Interviewer: The target is a DUF2922 family protein from Andreesenia angusta, possibly one domain of it.

Target sequence: MELLRTDLQLEVVLANGEEDKFLIRDVNPEMSDLYVTEMAGIIAETFEIKGQNITRVKDVSIIKTNRVQHELPA

Starting nanobody: EVQLQASGGGLVQPGGSLRLSCAASGIPVSDLVVSWYRQAPGKQREVVATIIEGSATIYQDSVEGRFTISRDMAKNTVYLQMNSLKPEDTAVYFCNAVDRPNRKLRYWGQGTQVTVSS

Predicted starting complex, target first:
């Protein structure tokens, strides 16, 4: 099994009260839970969605994409 | 003193490409969260891409797959490679930086105009 990349999916609440999800791509696969929380906080202060500021991070999911090579019969 | 200088804008035809540069001075780009914003005439400023410590990136849906944000530590510069440009990408593009540990360095460079027109 080969780990290709690790992404974070954030589910957030926007300033207008709507909820949305987005992806932080290609994060360090060895980051700690504390670092994940810190990164989510920085993104909530920096990034906006559909012209709306993020007011709260509801959830953070870690998504790992792996490649498993299958050996073909001769 | 931290300063940001955005450059690389211009006039291109639809389908064309441009590479924007955000040169930072006074602090290593490795310590910064750098975002590209754009503002079209009569519209609100919007964020299009952000690069975080390491290689972690975020893109606005409308530019994902067409724009790529990256950085060069040796030149202390963040780039926005814009491919497959559309007329709706026409805007003044700005870079913004936030010092990750302190969150106090919120600077805007002067913008660079990108015009996508036949």
């Amino acid at each position: 099994m080969e780990l290709l990349r690790t992404d974070l999916q954030l589910e957030v609440v926007l300033a207008n009260g709507e909820e949305d999800k987005f992806l932080i791509r290609d994060v360090n696969p060895e980051m700690s839970d504390l670092y994940v929380t810190e990164m989510a906080g920085i993104i909530a202060e920096t990034f906006e969605i559909k012209g709306q500021n993020i007011t709260r991070v509801k959830d953070v999911s870690i998504i790992k994409t792996n490649r498993v090579q299958h050996e073909l019969p001769a | 003193e931290v300063q940001l200088q955005a450059s690389g804008g211009g006039l291109v035809q639809p389908g064309g490409s441009l590479r924007l540069s955000c040169a930072a001075s006074g602090i290593p780009v490795s310590d910064l969260v750098v975002s590209w914003y754009r503002q079209a005439p009569g519209k609100q400023r919007e964020v299009v891409a952000t690069i975080i410590e390491g290689s972690a990136t975020i893109y606005q849906d409308s530019v994902e797959g067409r724009f790529t944000i990256s950085r060069d530590m040796a030149k202390n510069t963040v780039y926005l490679q814009m491919n497959s440009l559309k007329p709706e990408d026409t805007a003044v593009y700005f870079c913004n930086a936030v010092d990750r540990p302190n969150r106090k360095l919120r600077y805007w460079g002067q913008g660079t105009q990108v015009t996508v027109s036949s």

Designer: Every structure and effect here comes from a prediction, with nothing measured in a lab.

Interviewer: Numbering each chain sequentially, what does S55G+R106F do to the nanobody?

Designer: Predicted affinity is lower. In the parent, S55 in CDR2 grazes target R25 and D26, and R106 in CDR3 grazes target E45. Phenylalanine removes a positive charge near that acid, and glycine may loosen the loop. With no reliable pose for the variant, neither can be singled out.

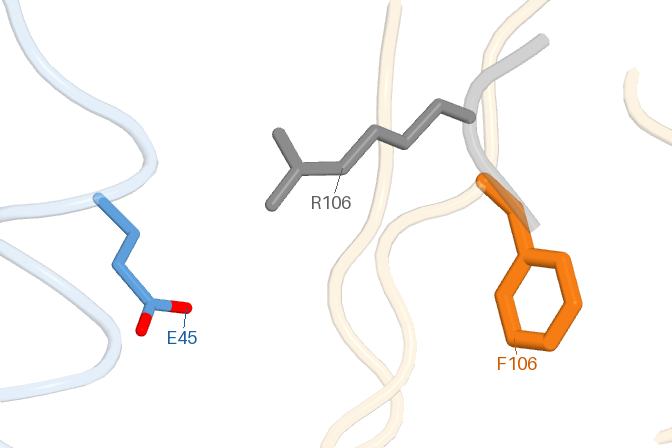
R106F beside target E45, with the old side chain gray, the new one orange and target residues blue. Only one of the repeated predictions is pictured each time, with dashes for its possible hydrogen bonds; the description keeps to bonds found in a majority of the models.

Interviewer: And A56K+R100K?

Designer: The modelled interaction gets weaker. The parent's A56 rests on target V27, while R100 pairs with target E38 and leans on I42. Lysine may fit poorly against the valine, or reproduce arginine's contacts badly, but the placement is too uncertain to tell.

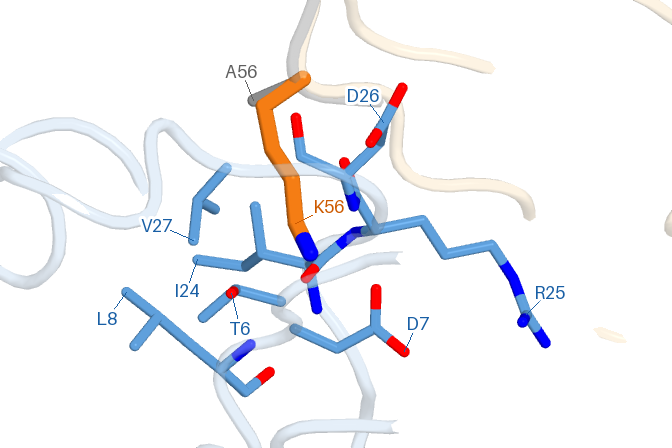
A56K laid onto the parent's pose, near target I24, R25, D26 and V27.

Interviewer: What about I52Q+I58L+V98G?

Designer: That is predicted to be harmful, and no dependable pose emerges. The parent's I52 covers target M39 and I43, I58 sits among F22, I24, I43 and F47, and V98 brushes T46. Polar glutamine on a greasy patch is one plausible cost, and glycine's flexibility another.

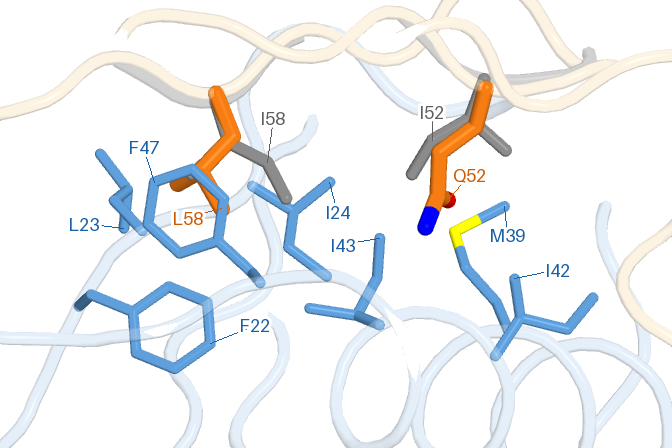
I58L and I52Q laid onto the parent's pose, with target F22, I24, M39, I43 and F47.

Interviewer: How does V33L+A56N fare?

Designer: Predicted affinity drops, so the starting design remains the parent. Its V33, in CDR1, touches target I42, where leucine could be too long. Asparagine at 56 would bring a polar amide to target V27. Both are guesses, because the model cannot settle on an arrangement.

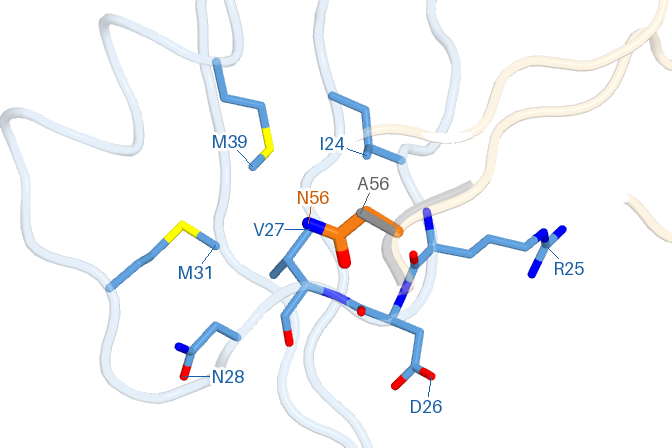
A56N laid onto the parent's pose, near target I24, V27, N28, M31 and M39.

Interviewer: What happens with E53D+A56I+Y59V?

Designer: The modelled interaction gets stronger, and this becomes the parent. D53 keeps the hydrogen bond to target Y35, I56 trades target V27 for I24 and M39, and V59 just reaches F47. Binder I52 adds contact with I42, while Q60 meets F47 and bonds to E48's backbone.

The binder gives up Y37's bond to the T46 backbone, T57's backbone bond with R25, and R100's salt bridge to E38. Extra hydrophobic burial may outweigh those losses, though the three mutations share the credit.

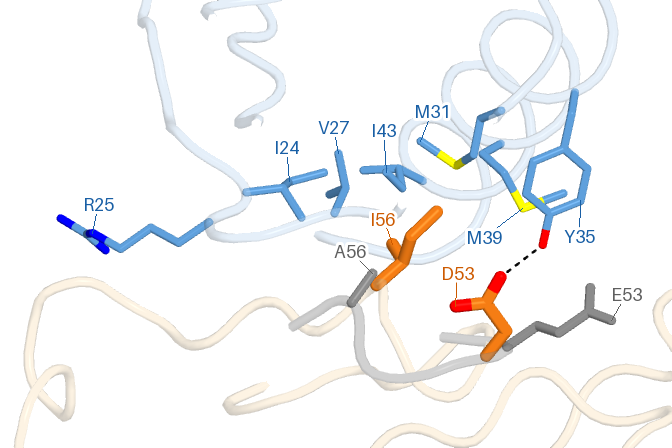
A56I and E53D among target I24, V27, Y35 and M39.

Interviewer: From there, I58L+V98L?

Designer: Predicted affinity is about the same, and the parent stays. L58 fills the same target pocket of F22, I24, I43 and F47, which apparently accepts either isomer. L98 makes slight new contact with target E45 and T46, while binder E64 loses its salt bridge to R25.

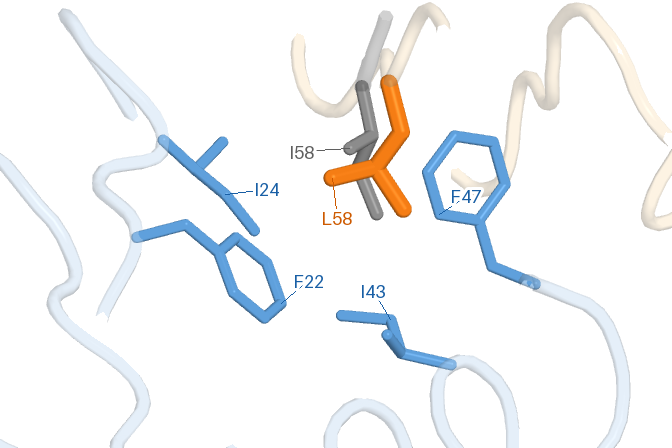
I58L against target F22, I24, I43 and F47.

Interviewer: And I58L+V59Y?

Designer: The pair is predicted to be harmless, without a gain, and is not kept. Leucine again preserves the pocket contacts. Tyrosine at 59 only skims target F47, as valine does, suggesting that this side chain matters little.

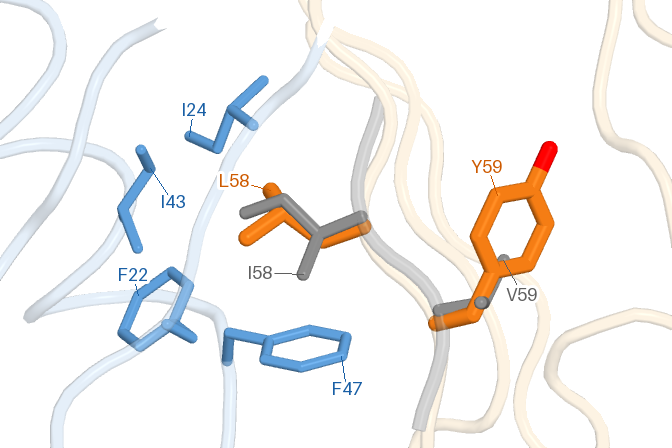
I58L and V59Y, with target F22, I24, I43 and F47.

Interviewer: What does I52L+G54A do?

Designer: Predicted affinity is higher, and both carry forward. L52 covers target M39, I42 and I43 as isoleucine did, and A54 has no lasting contact. The gains lie elsewhere: binder S55 settles against V27 and hydrogen-bonds to N28's backbone, and R100 reaches M39. Leucine's shape or alanine's stiffer backbone may seat CDR2 better.

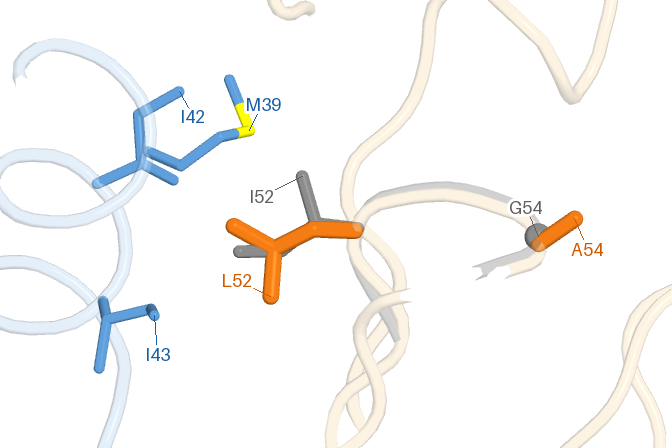
I52L and G54A, with target M39, I42 and I43.

Interviewer: How about D53T+V59I+R106E?

Designer: The modelled interaction gets much weaker, with no trustworthy pose. Threonine may miss D53's hydrogen bond to target Y35, and glutamate at 106 could repel target E45. V59I, at the fringe of target F47, seems a less likely cause, but is not tested alone.

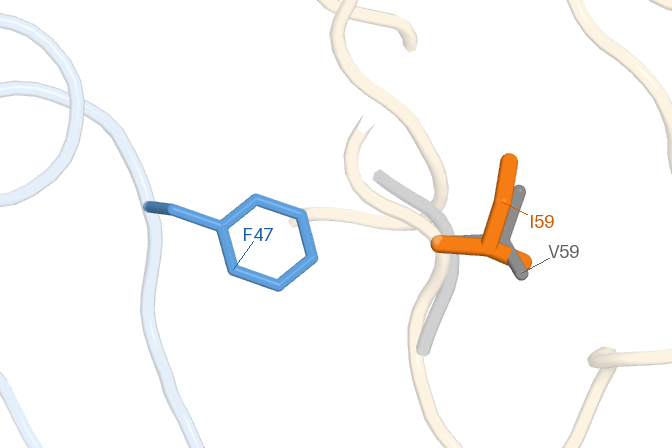
V59I laid onto the parent's pose, beside target F47.

Interviewer: And V33E+R103K+R106K?

Designer: Predicted affinity is far lower, and the binder's position becomes uncertain. Glutamate would put a charge where V33 meets hydrophobic target I42. The parent's R103 lies on I42 and pairs with E45, which R106 also grazes. The lysines keep the charge but lack arginine's broad, flat tip, so any of the three could contribute.

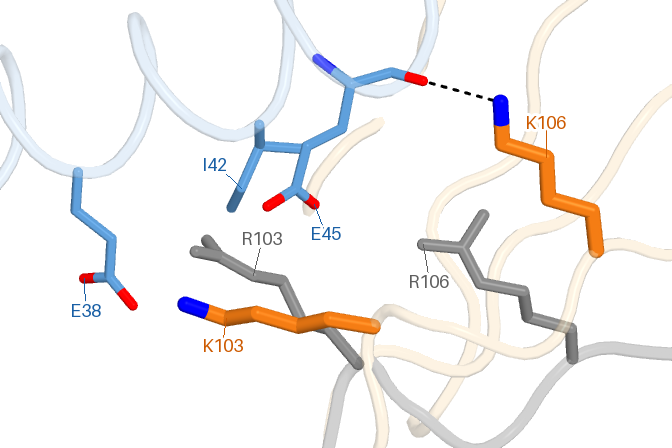
R103K and R106K near target E38, I42 and E45.

Interviewer: What comes of T57L+I58L?

Designer: This is predicted to be helpful and becomes the parent. L57 brushes target I24 as threonine did, and L58 keeps the same pocket partners, so the contacts don't explain the gain. I58L's earlier neutral pairings point toward T57L or the combination, without proving either.

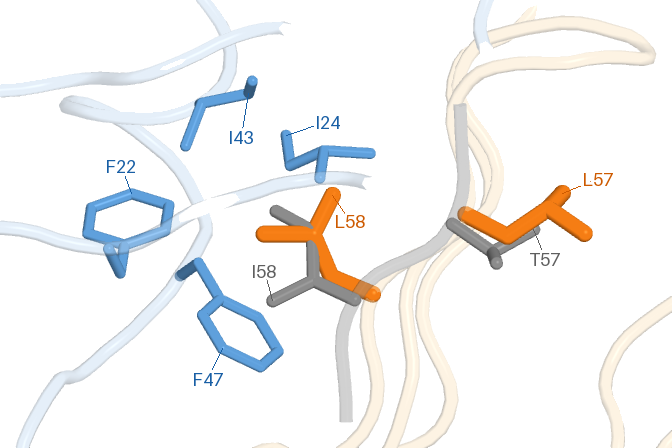
I58L and T57L beside target F22, I24, I43 and F47.

Interviewer: What about D53W+I56V?

Designer: The modelled interaction weakens sharply, and the pose shifts. W53 lies against target Y35 and I42 in place of the hydrogen bond. V56 loses isoleucine's contacts with target I24, M31 and M39, while binder L52 leaves M39 and I43, and V47 leaves E48. New contacts from binder V33 to T46 and Y37 to E48 don't compensate. The bulky ring may displace CDR2, or valine may be too short to anchor it.

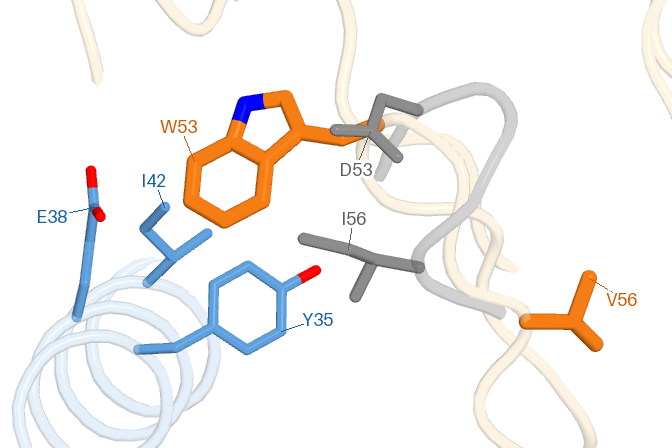
I56V and D53W, with the parent laid onto the new pose, near target Y35, E38 and I42.

Interviewer: And P28S+P101S+K104R?

Designer: Predicted affinity hardly moves, so the parent stands. These CDR1 and CDR3 positions make no stable target contact before or after. Binder R100 loses target I42, and R103 loses a hydrogen bond to E38's backbone, at no evident net cost.

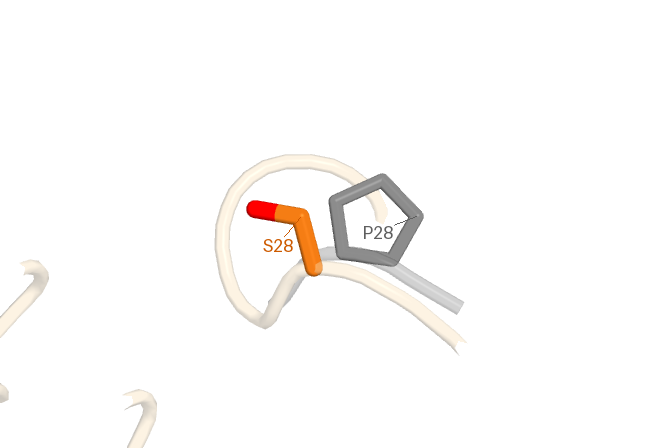
P28S, with no target residue close enough to draw.

Interviewer: How does V98L+P101S fare?

Designer: The modelled interaction gets stronger, and both are kept. L98 lightly touches target I42, E45 and T46, where valine only grazed T46. S101 stays clear of the target, and binder R103 again loses its bond to E38's backbone. Leucine's reach may help, but each mutation has appeared in a neutral variant, so the benefit may depend on context.

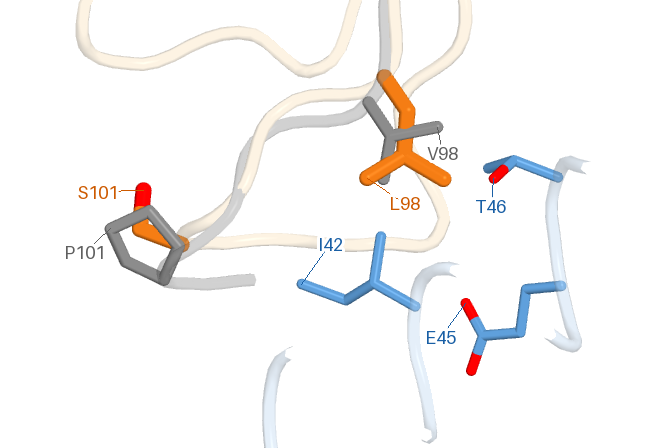
V98L and P101S, with target I42, E45 and T46.

Interviewer: What does P28S+K104R do on that parent?

Designer: It is predicted to be harmless, with no advantage, and is set aside. Neither position engages the target with either side chain, which probably explains the tolerance.

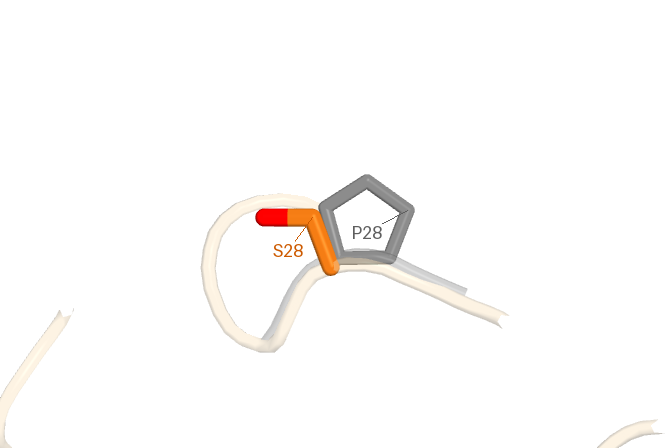
P28S, with no target residue within drawing range.

Interviewer: And K104R+L105P?

Designer: The modelled interaction is essentially unchanged, as is the parent. Both CDR3 residues stay off the target, and the loop seems to accommodate proline's rigid backbone here.

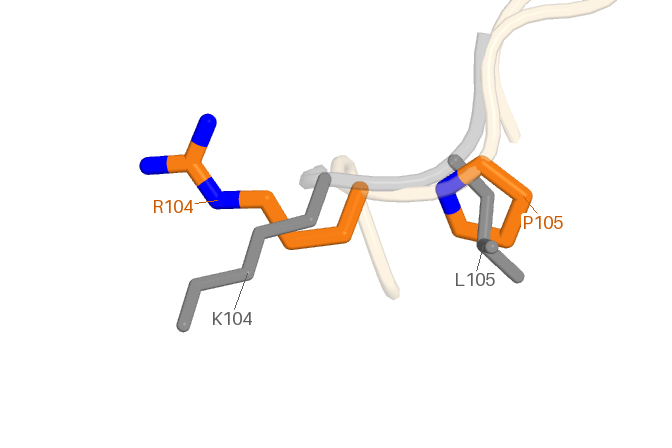
K104R and L105P, with no target residue near enough to show.

Interviewer: What about I56L+R100F?

Designer: Predicted affinity is lower. L56 retains target I24, M31 and M39 and adds V27. F100 keeps M39 and adds I42, but cannot make arginine's hydrogen bond to target Y35. That lost bond or a poorer leucine fit could be responsible. Touching more residues is not enough.

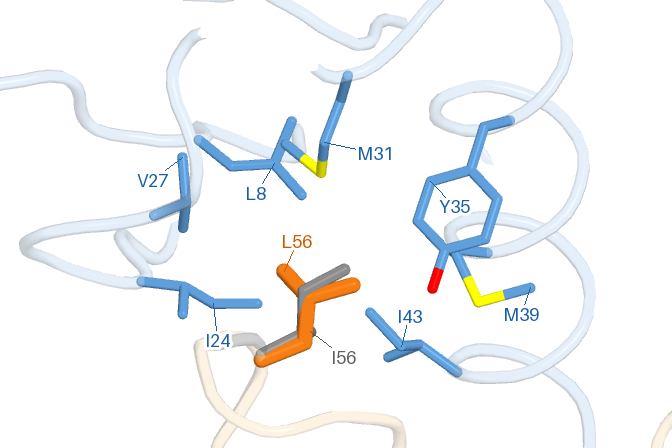
I56L among target I24, V27, M31, Y35 and M39.

Interviewer: Which design comes out best, and what does this target want?

Designer: The best carries I52L+E53D+G54A+A56I+T57L+I58L+Y59V+V98L+P101S, with a confidently modelled interface and far higher predicted affinity than the start.

Final sequence: EVQLQASGGGLVQPGGSLRLSCAASGIPVSDLVVSWYRQAPGKQREVVATILDASILLVQDSVEGRFTISRDMAKNTVYLQMNSLKPEDTAVYFCNALDRSNRKLRYWGQGTQVTVSS

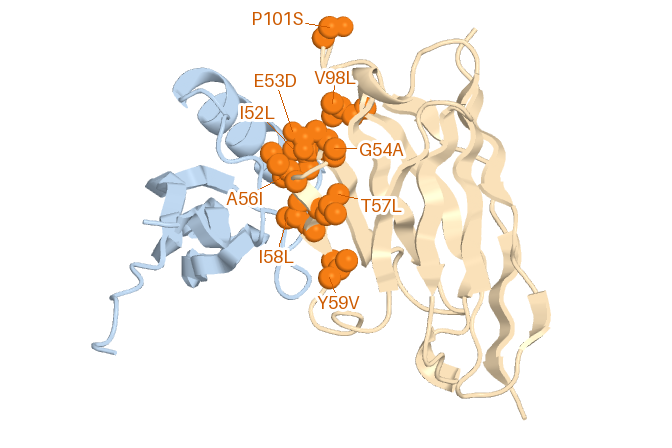
The final complex, with the target pale blue, the binder pale orange and side chains that differ from the start as orange spheres.

Designer: The predictions favor an aliphatic core from CDR2: leucine at 52 on target M39, I42 and I43, isoleucine at 56 on I24, M31 and M39, and leucine or isoleucine at 58 against F22, I24, I43 and F47. Binder V33 adds contact with I42, and V47, T50 and Q60 surround F47.

Around that core they favor polar partners: binder D53 and R100 for target Y35, S55 and Q60 for the backbones of N28 and E48, and arginines at 103 and 106 for E45. Binder positions 28, 59, 104 and 105 look tolerant.

The changes to avoid, all inferred from combined mutations, are polar or charged residues at 33, 52 and 56, shrinking I56, a bulky ring at 53, and replacing the arginines at 100, 103 and 106.